Side-chain changes in a minibinder against a Flexistipes SurA domain protein

The binder covers a mostly helical surface of a SurA domain protein from Flexistipes, where aromatic and aliphatic side chains lie among polar and charged ones. All structures and shifts in binding described here are predictions of a computational model, not experimental observations.

Target sequence: MLALFLVQSPLNAQIIDKILAVVGDEVITKYEVESFNPERVKQIYSIENEEKKDKILQEYYDNVLDFLVKQYKIEIAAKREGVEVTEAETNAALQDVLTKNNVSMMQLKSALKERGLTLAKYKWQIKMDILKSRIMSRIIAPMVVVTNEDIRDYIDEHPEMDLSDKYELRMIEVKNKDEFKKMKDYLESHSFSDTAIKFSKAASAKSGGYIGFVSPDQVAEVIQKKLENAKAGDVFRVNNDNSIQLFKVESFSSKYDVDNKTREEIVSKIREKKLQNVYENWLEEHSETIYVKYKY

Starting binder, 78 residues: MKKISMEEFKERFYEIAEKYKGKPGIFALNALRDLINEAKLGIDPKEIKEFLEEEIEKNPLKYLSMFLYFTVLFIMLS

The two are predicted to dock like this:
Amino acid sequence: MLALFLVQSPLNAQIIDKILAVVGDEVITKYEVESFNPERVKQIYSIENEEKKDKILQEYYDNVLDFLVKQYKIEIAAKREGVEVTEAETNAALQDVLTKNNVSMMQLKSALKERGLTLAKYKWQIKMDILKSRIMSRIIAPMVVVTNEDIRDYIDEHPEMDLSDKYELRMIEVKNKDEFKKMKDYLESHSFSDTAIKFSKAASAKSGGYIGFVSPDQVAEVIQKKLENAKAGDVFRVNNDNSIQLFKVESFSSKYDVDNKTREEIVSKIREKKLQNVYENWLEEHSETIYVKYKY
Amino acid sequence: MKKISMEEFKERFYEIAEKYKGKPGIFALNALRDLINEAKLGIDPKEIKEFLEEEIEKNPLKYLSMFLYFTVLFIMLS
């Protein structure tokens, strides 16, 4: 019995798509890379300068390959963690995209065809977006915590927010030591406010010595140094050439005591950065056991 | 209701592209849809479309994660 099992038609042997990379069990081909953006590939091949064309083509291949390799790694990592996306879910998301943008399926198919693209490629991108969102919500988000220390560090790292400590002050100013002693004696049995009304020669006397809220950089250096260690209720003395001032700290407001809206904005920014960092680390850890081979 | 200039549109386009770099392209599509709907109040859709086409042509590798979604944006601008 004579077997003719080794002869194949030349037509079957002529169609060999070049392998550019292997990711796990998946293969990325020249056709797949070129069909990602066919219009751009056509533009590149029309470049007259051969050196420029070769450089731009290599850049295209390198960038699209890296992108596709990363997408396959994400899909493999997600599957390892039991995260998958069904065809029905992809179709529902596609319909949502069409509805939200007032686009019909016929318009989408026609526009994709004009660009050398397919509905299958469009659905693949939607599937990958759902997959990434599920990875984020089911795996990455539970690993992220924003602490009070994180918020304080964020405020310290962002001086452009122009947040500062605030001290609410009252002040009594008298002309000499004799008046100061009389004022201090009166203060033992009266409020600071009443004492300021009676004894202070400053304009604030009529308002019980009230100065309002100040930042340390808004006052003289000698007062700044007294405030550094001051707490609410503290009283301190400042001697000037022709007067003596007594200050009371009514309240203190830390630069970290932001309102709820500002706090929520800070937390959101910290959370976003942490989510991205944790995601990248998660993908890198999975990637260490995913086979990748580039074969230009 | 505030109309935006073409220069403001371009700045916000670049901000959106940078904000959603490395993220699901659908988030960029949603933000760009809202920006485009606002921009159309004062900018000819043809000008917006020409900018996007030129931006993709000049920087085809910058927008890989959102590339396929530009098809929807071009339909909106037709």

The binder's fourth helix, including F67, L68 and Y69, lies against the target around F36 and from N101 to D129. The preceding loop sets binder L61 and L64 against the target helix bearing Y60, N63 and F67, while the start of the binder's second helix meets target D129. Each variant is made from the working design, the best so far, which is initially the starting binder.

1. The change F67K, in the fourth helix, comes out behind in the prediction. Phenylalanine rests against target F36, N37, R115 and L117. Lysine stays with F36 and N37 and hydrogen-bonds to the F36 backbone, but leaves R115 and L117, and binder T71 loses its hydrogen bond to R115. A flexible, positive side chain is probably a poor substitute for a ring beside a leucine and an arginine. Phenylalanine stays.

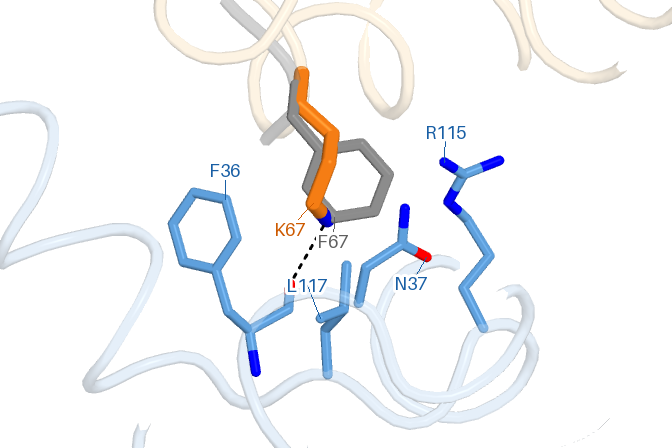
Binder F67K with target F36, N37, R115 and L117, showing the old side chain in gray, the new in orange and target residues in blue. The close-ups each come from a single predicted structure, whose polar contacts are dashed; the text goes by what most predictions agree on, which may be fewer bonds.

2. Together, L68Y and I75V in the same helix are predicted to improve binding. Tyrosine keeps the leucine's contacts with target L117, K121, Y122 and Q125, reaches F36 and W124 as well, and hydrogen-bonds to the F36 backbone. Valine retains target V103 and Q107 but gives up A111, while binder V72 shifts from target Y122 to V103. A fuller fit of tyrosine among the aromatic residues is a plausible cause, although neither change is tested alone. Both enter the working design.

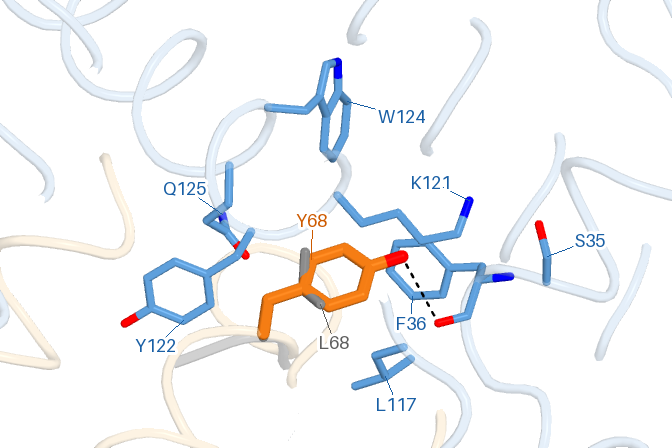
Binder L68Y with target S35, F36, L117, K121, Y122, W124 and Q125.

3. With V72P and F74H, computed binding goes down. Proline touches target Y122 in place of the valine's N101 and V103, and histidine only grazes target R115, against which the phenylalanine lay. Proline lacks the backbone hydrogen that a helix uses for bonding and may strain the fourth helix, but its effect cannot be separated from the histidine's. Neither is kept.

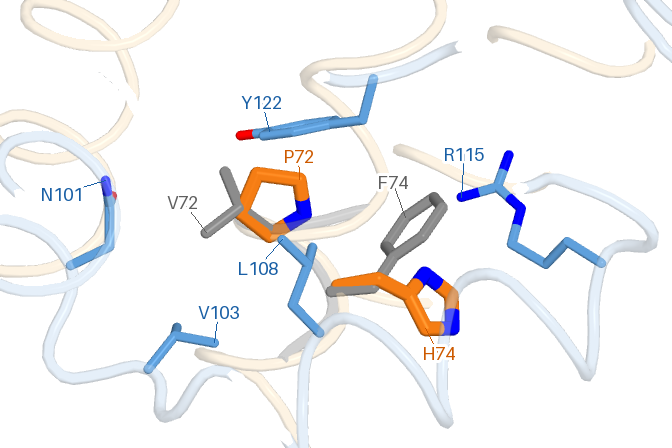
Binder V72P and F74H with target N101, V103, L108, R115 and Y122.

4. The variant combining E57P in the third helix with L61R in the following loop comes out behind in the prediction. Proline makes firmer contact with target R40 than glutamate did. Arginine, however, gives up the leucine's place against target E59, Y60 and N63 and merely brushes N63 and D66, while binder K49 comes close to the like-charged target R115. Lost nonpolar packing, helix strain and repulsion could each contribute. The pair is discarded.

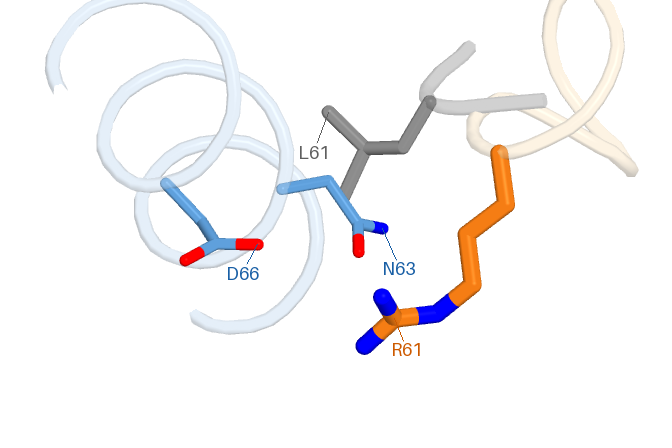
Binder L61R with target N63 and D66, the old binder superimposed on the new pose.

5. L64V, in that loop, is predicted to impair binding severely. Valine still touches target F36 and F67, as leucine does, but binder L61 loses contact with target E59 and Y60. The shorter side chain, branched next to the backbone, may reach the two rings only by displacing the loop. Leucine is retained.

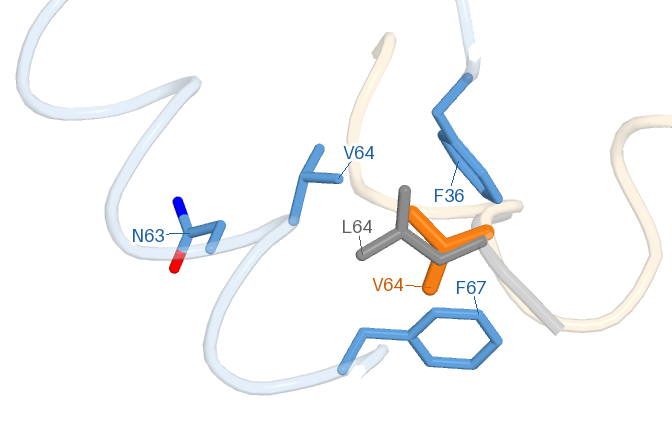
Binder L64V with target F36, N63, V64 and F67.

6. F27M, in the second helix, leaves computed binding about level. Phenylalanine only skims target S133, and methionine finds no lasting partner, so there seems to be little at this position to lose. The working design keeps phenylalanine.

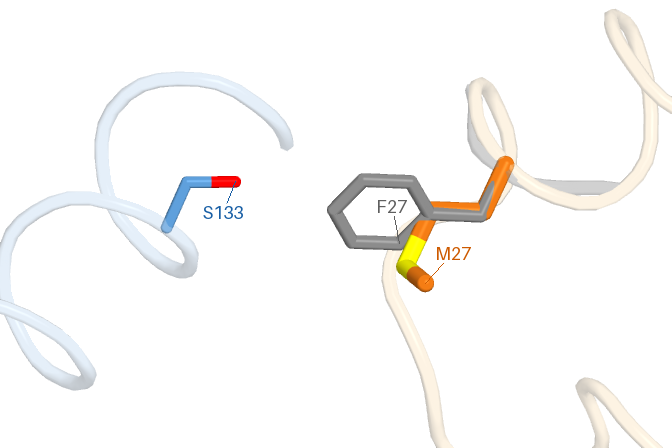
Binder F27M with target S133.

7. V75L, toward the end of the fourth helix, comes out roughly even in the prediction. Leucine keeps target V103 and Q107 and regains A111, which the original isoleucine also touched. This patch appears to accept aliphatic side chains of different lengths without rewarding the extra reach. Valine remains.

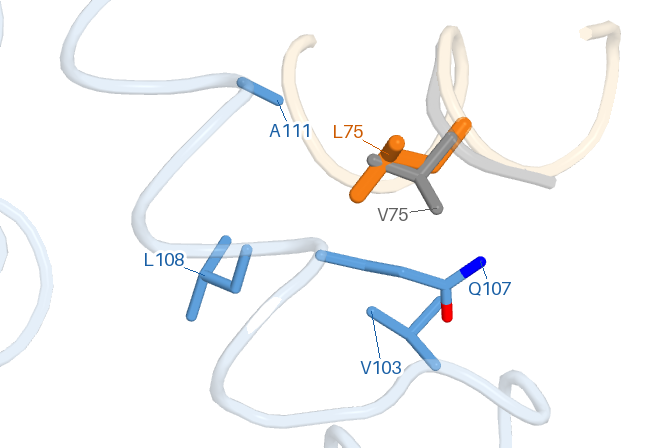
Binder V75L with target V103, Q107, L108 and A111.

8. With L64Y, computed binding goes down sharply. Tyrosine keeps the leucine's partners, target F36 and F67, and adds target N63 and V64. Nearby, though, binder P60 loses target R40 and binder L61 loses target E59. Since both a smaller and a larger residue loosen neighbouring contacts, the seating of the loop probably depends on leucine's size and shape. The change is dropped.

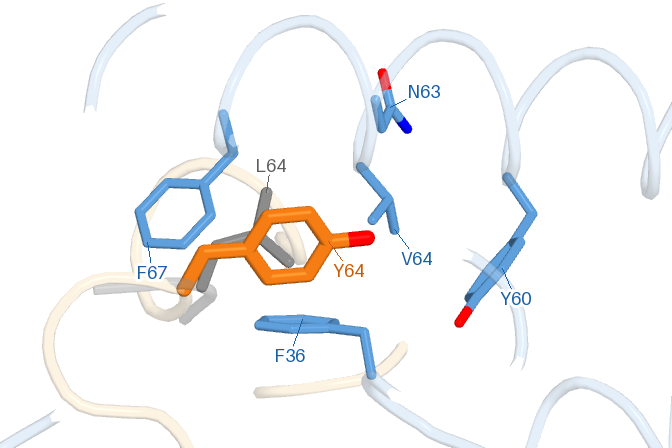
Binder L64Y with target F36, Y60, N63, V64 and F67.

9. F74T, in the fourth helix, is predicted to make little difference to binding. The ring's contact with target R115 gives way to a hydrogen bond from threonine to the same arginine. Arginine offers both a flat face and hydrogen-bond donors, so the two interactions may be of similar worth. The change is not carried forward.

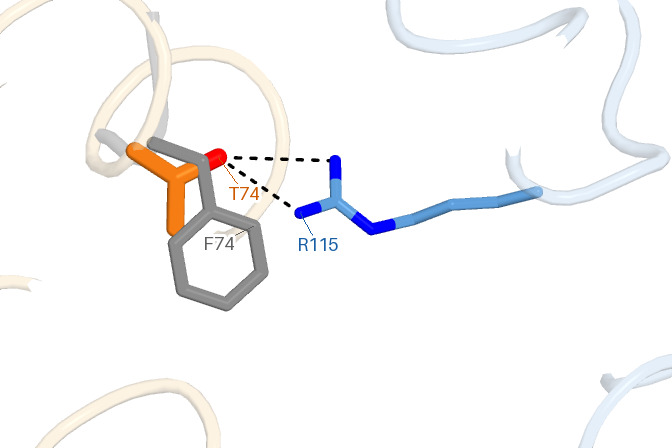
Binder F74T with target R115.

10. After L29E in the second helix, computed binding stays much the same. Leucine makes only glancing contact with target V97 and N101, whereas glutamate hydrogen-bonds to N101. Meanwhile binder R33 sits close to the like-charged target K100, and binder Y68 loses target W124. These shifts, or the cost of removing water from a carboxylate, may cancel the new bond. Leucine stays.

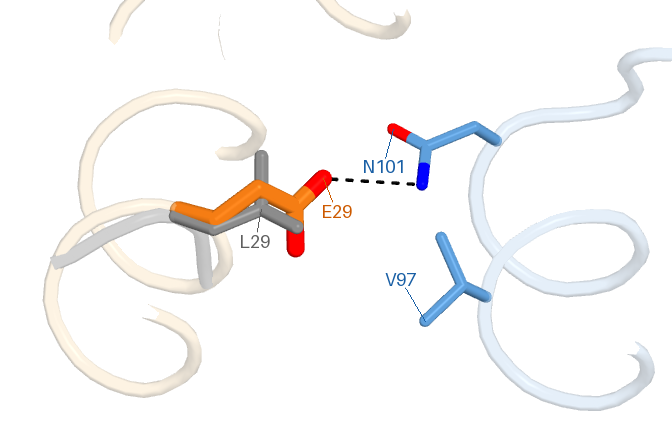
Binder L29E with target V97 and N101.

11. F74Y comes out level with the working design in the prediction. Tyrosine lies against target R115 just as phenylalanine does, and a salt bridge from binder E53 to that arginine brings no evident gain. Together with the threonine variant, this suggests a tolerant position. Phenylalanine is left in place.

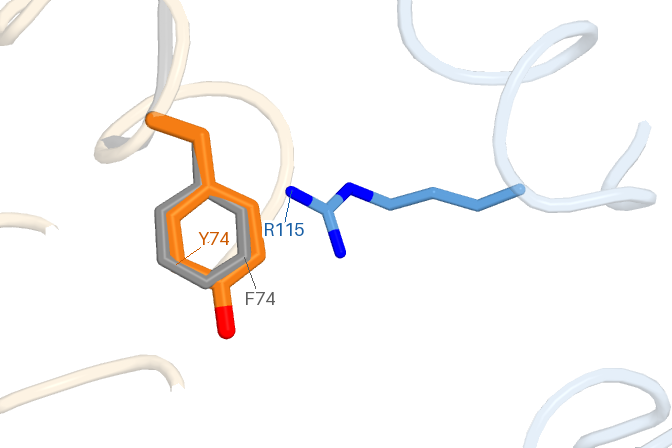
Binder F74Y with target R115.

12. With V72T, in the fourth helix, computed binding goes up. Valine touches target N101 and V103, whereas threonine keeps N101, leaves V103 and hydrogen-bonds to target Y122. The two side chains have nearly the same shape, with a hydroxyl replacing a methyl, so the gain probably comes from giving the tyrosine a polar partner without adding bulk. V72T joins the working design.

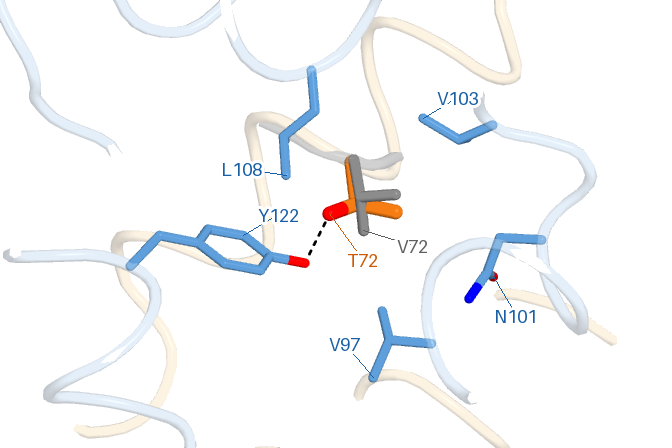
Binder V72T with target V97, N101, V103, L108 and Y122.

13. The adjacent change T71I is predicted to leave binding essentially unchanged. Isoleucine keeps the threonine's contacts with target A111 and L112, loses its hydrogen bond to R115 and reaches L117, while binder E53 forms a salt bridge with R115. The new interactions seem to offset the lost one. Threonine is kept.

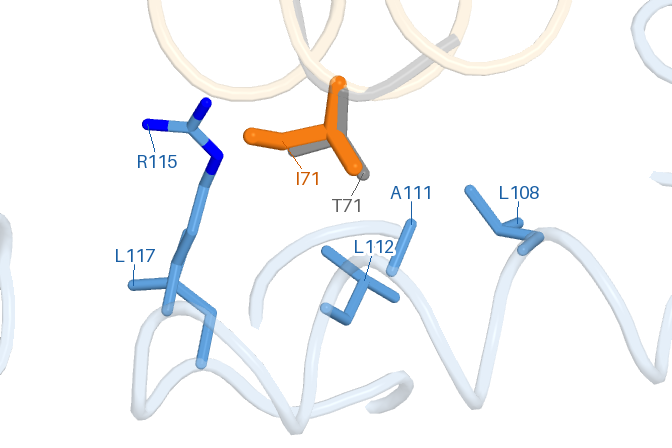
Binder T71I with target L108, A111, L112, R115 and L117.

14. Y69V, also in the fourth helix, comes out far behind in the prediction. Tyrosine lies against target Y122, Q125, I126 and D129 and hydrogen-bonds to D129, whereas valine holds no stable contact with the target. Binder I26 also loses its packing against D129, and binder L61 leaves target Y60. Valine is presumably too short to fill the site, and it has no hydroxyl for the aspartate. Tyrosine stays.

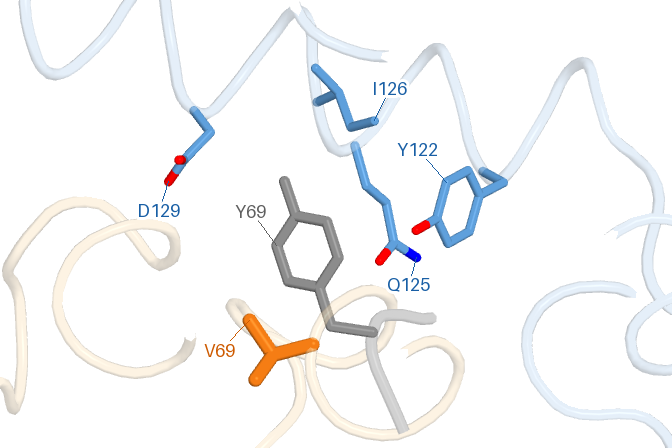
Binder Y69V with target Y122, Q125, I126 and D129.

The best design overall is variant 12, which carries L68Y, V72T and I75V. It comes out far ahead of the starting binder in the prediction, and its interface is modelled with confidence.

Final binder: MKKISMEEFKERFYEIAEKYKGKPGIFALNALRDLINEAKLGIDPKEIKEFLEEEIEKNPLKYLSMFYYFTTLFVMLS

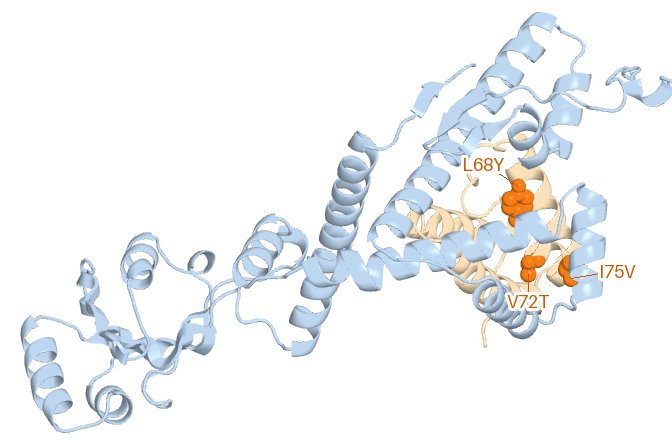
The final complex, with the target in pale blue, the binder in pale orange and the side chains that differ from the start as orange spheres.

Against this target, the predictions favor a run of aromatic residues on the binder's fourth helix. Phenylalanine at 67 spans target F36 and L117, tyrosine at 68 reaches target W124 and the F36 backbone, and tyrosine at 69 lies along target Y122 and I126 while bonding to D129. The support for tyrosine at 68 comes from a change made together with I75V. At binder position 72, the predictions prefer a small hydroxyl-bearing residue that can bond to target Y122. In the preceding loop they favor leucine at 64, against target F36 and F67, and probably leucine at 61.

Other binder positions allow more freedom: threonine or isoleucine at 71, an aromatic ring of the phenylalanine or tyrosine kind or a threonine at 74, valine or leucine at 75, and either residue tried at 27 and 29. The predictions disfavor lysine at 67, valine or tyrosine at 64, valine at 69, and the paired changes that put proline into a helix. An added contact or hydrogen bond does not by itself raise computed binding, and it seems most useful when the surrounding interface stays in place.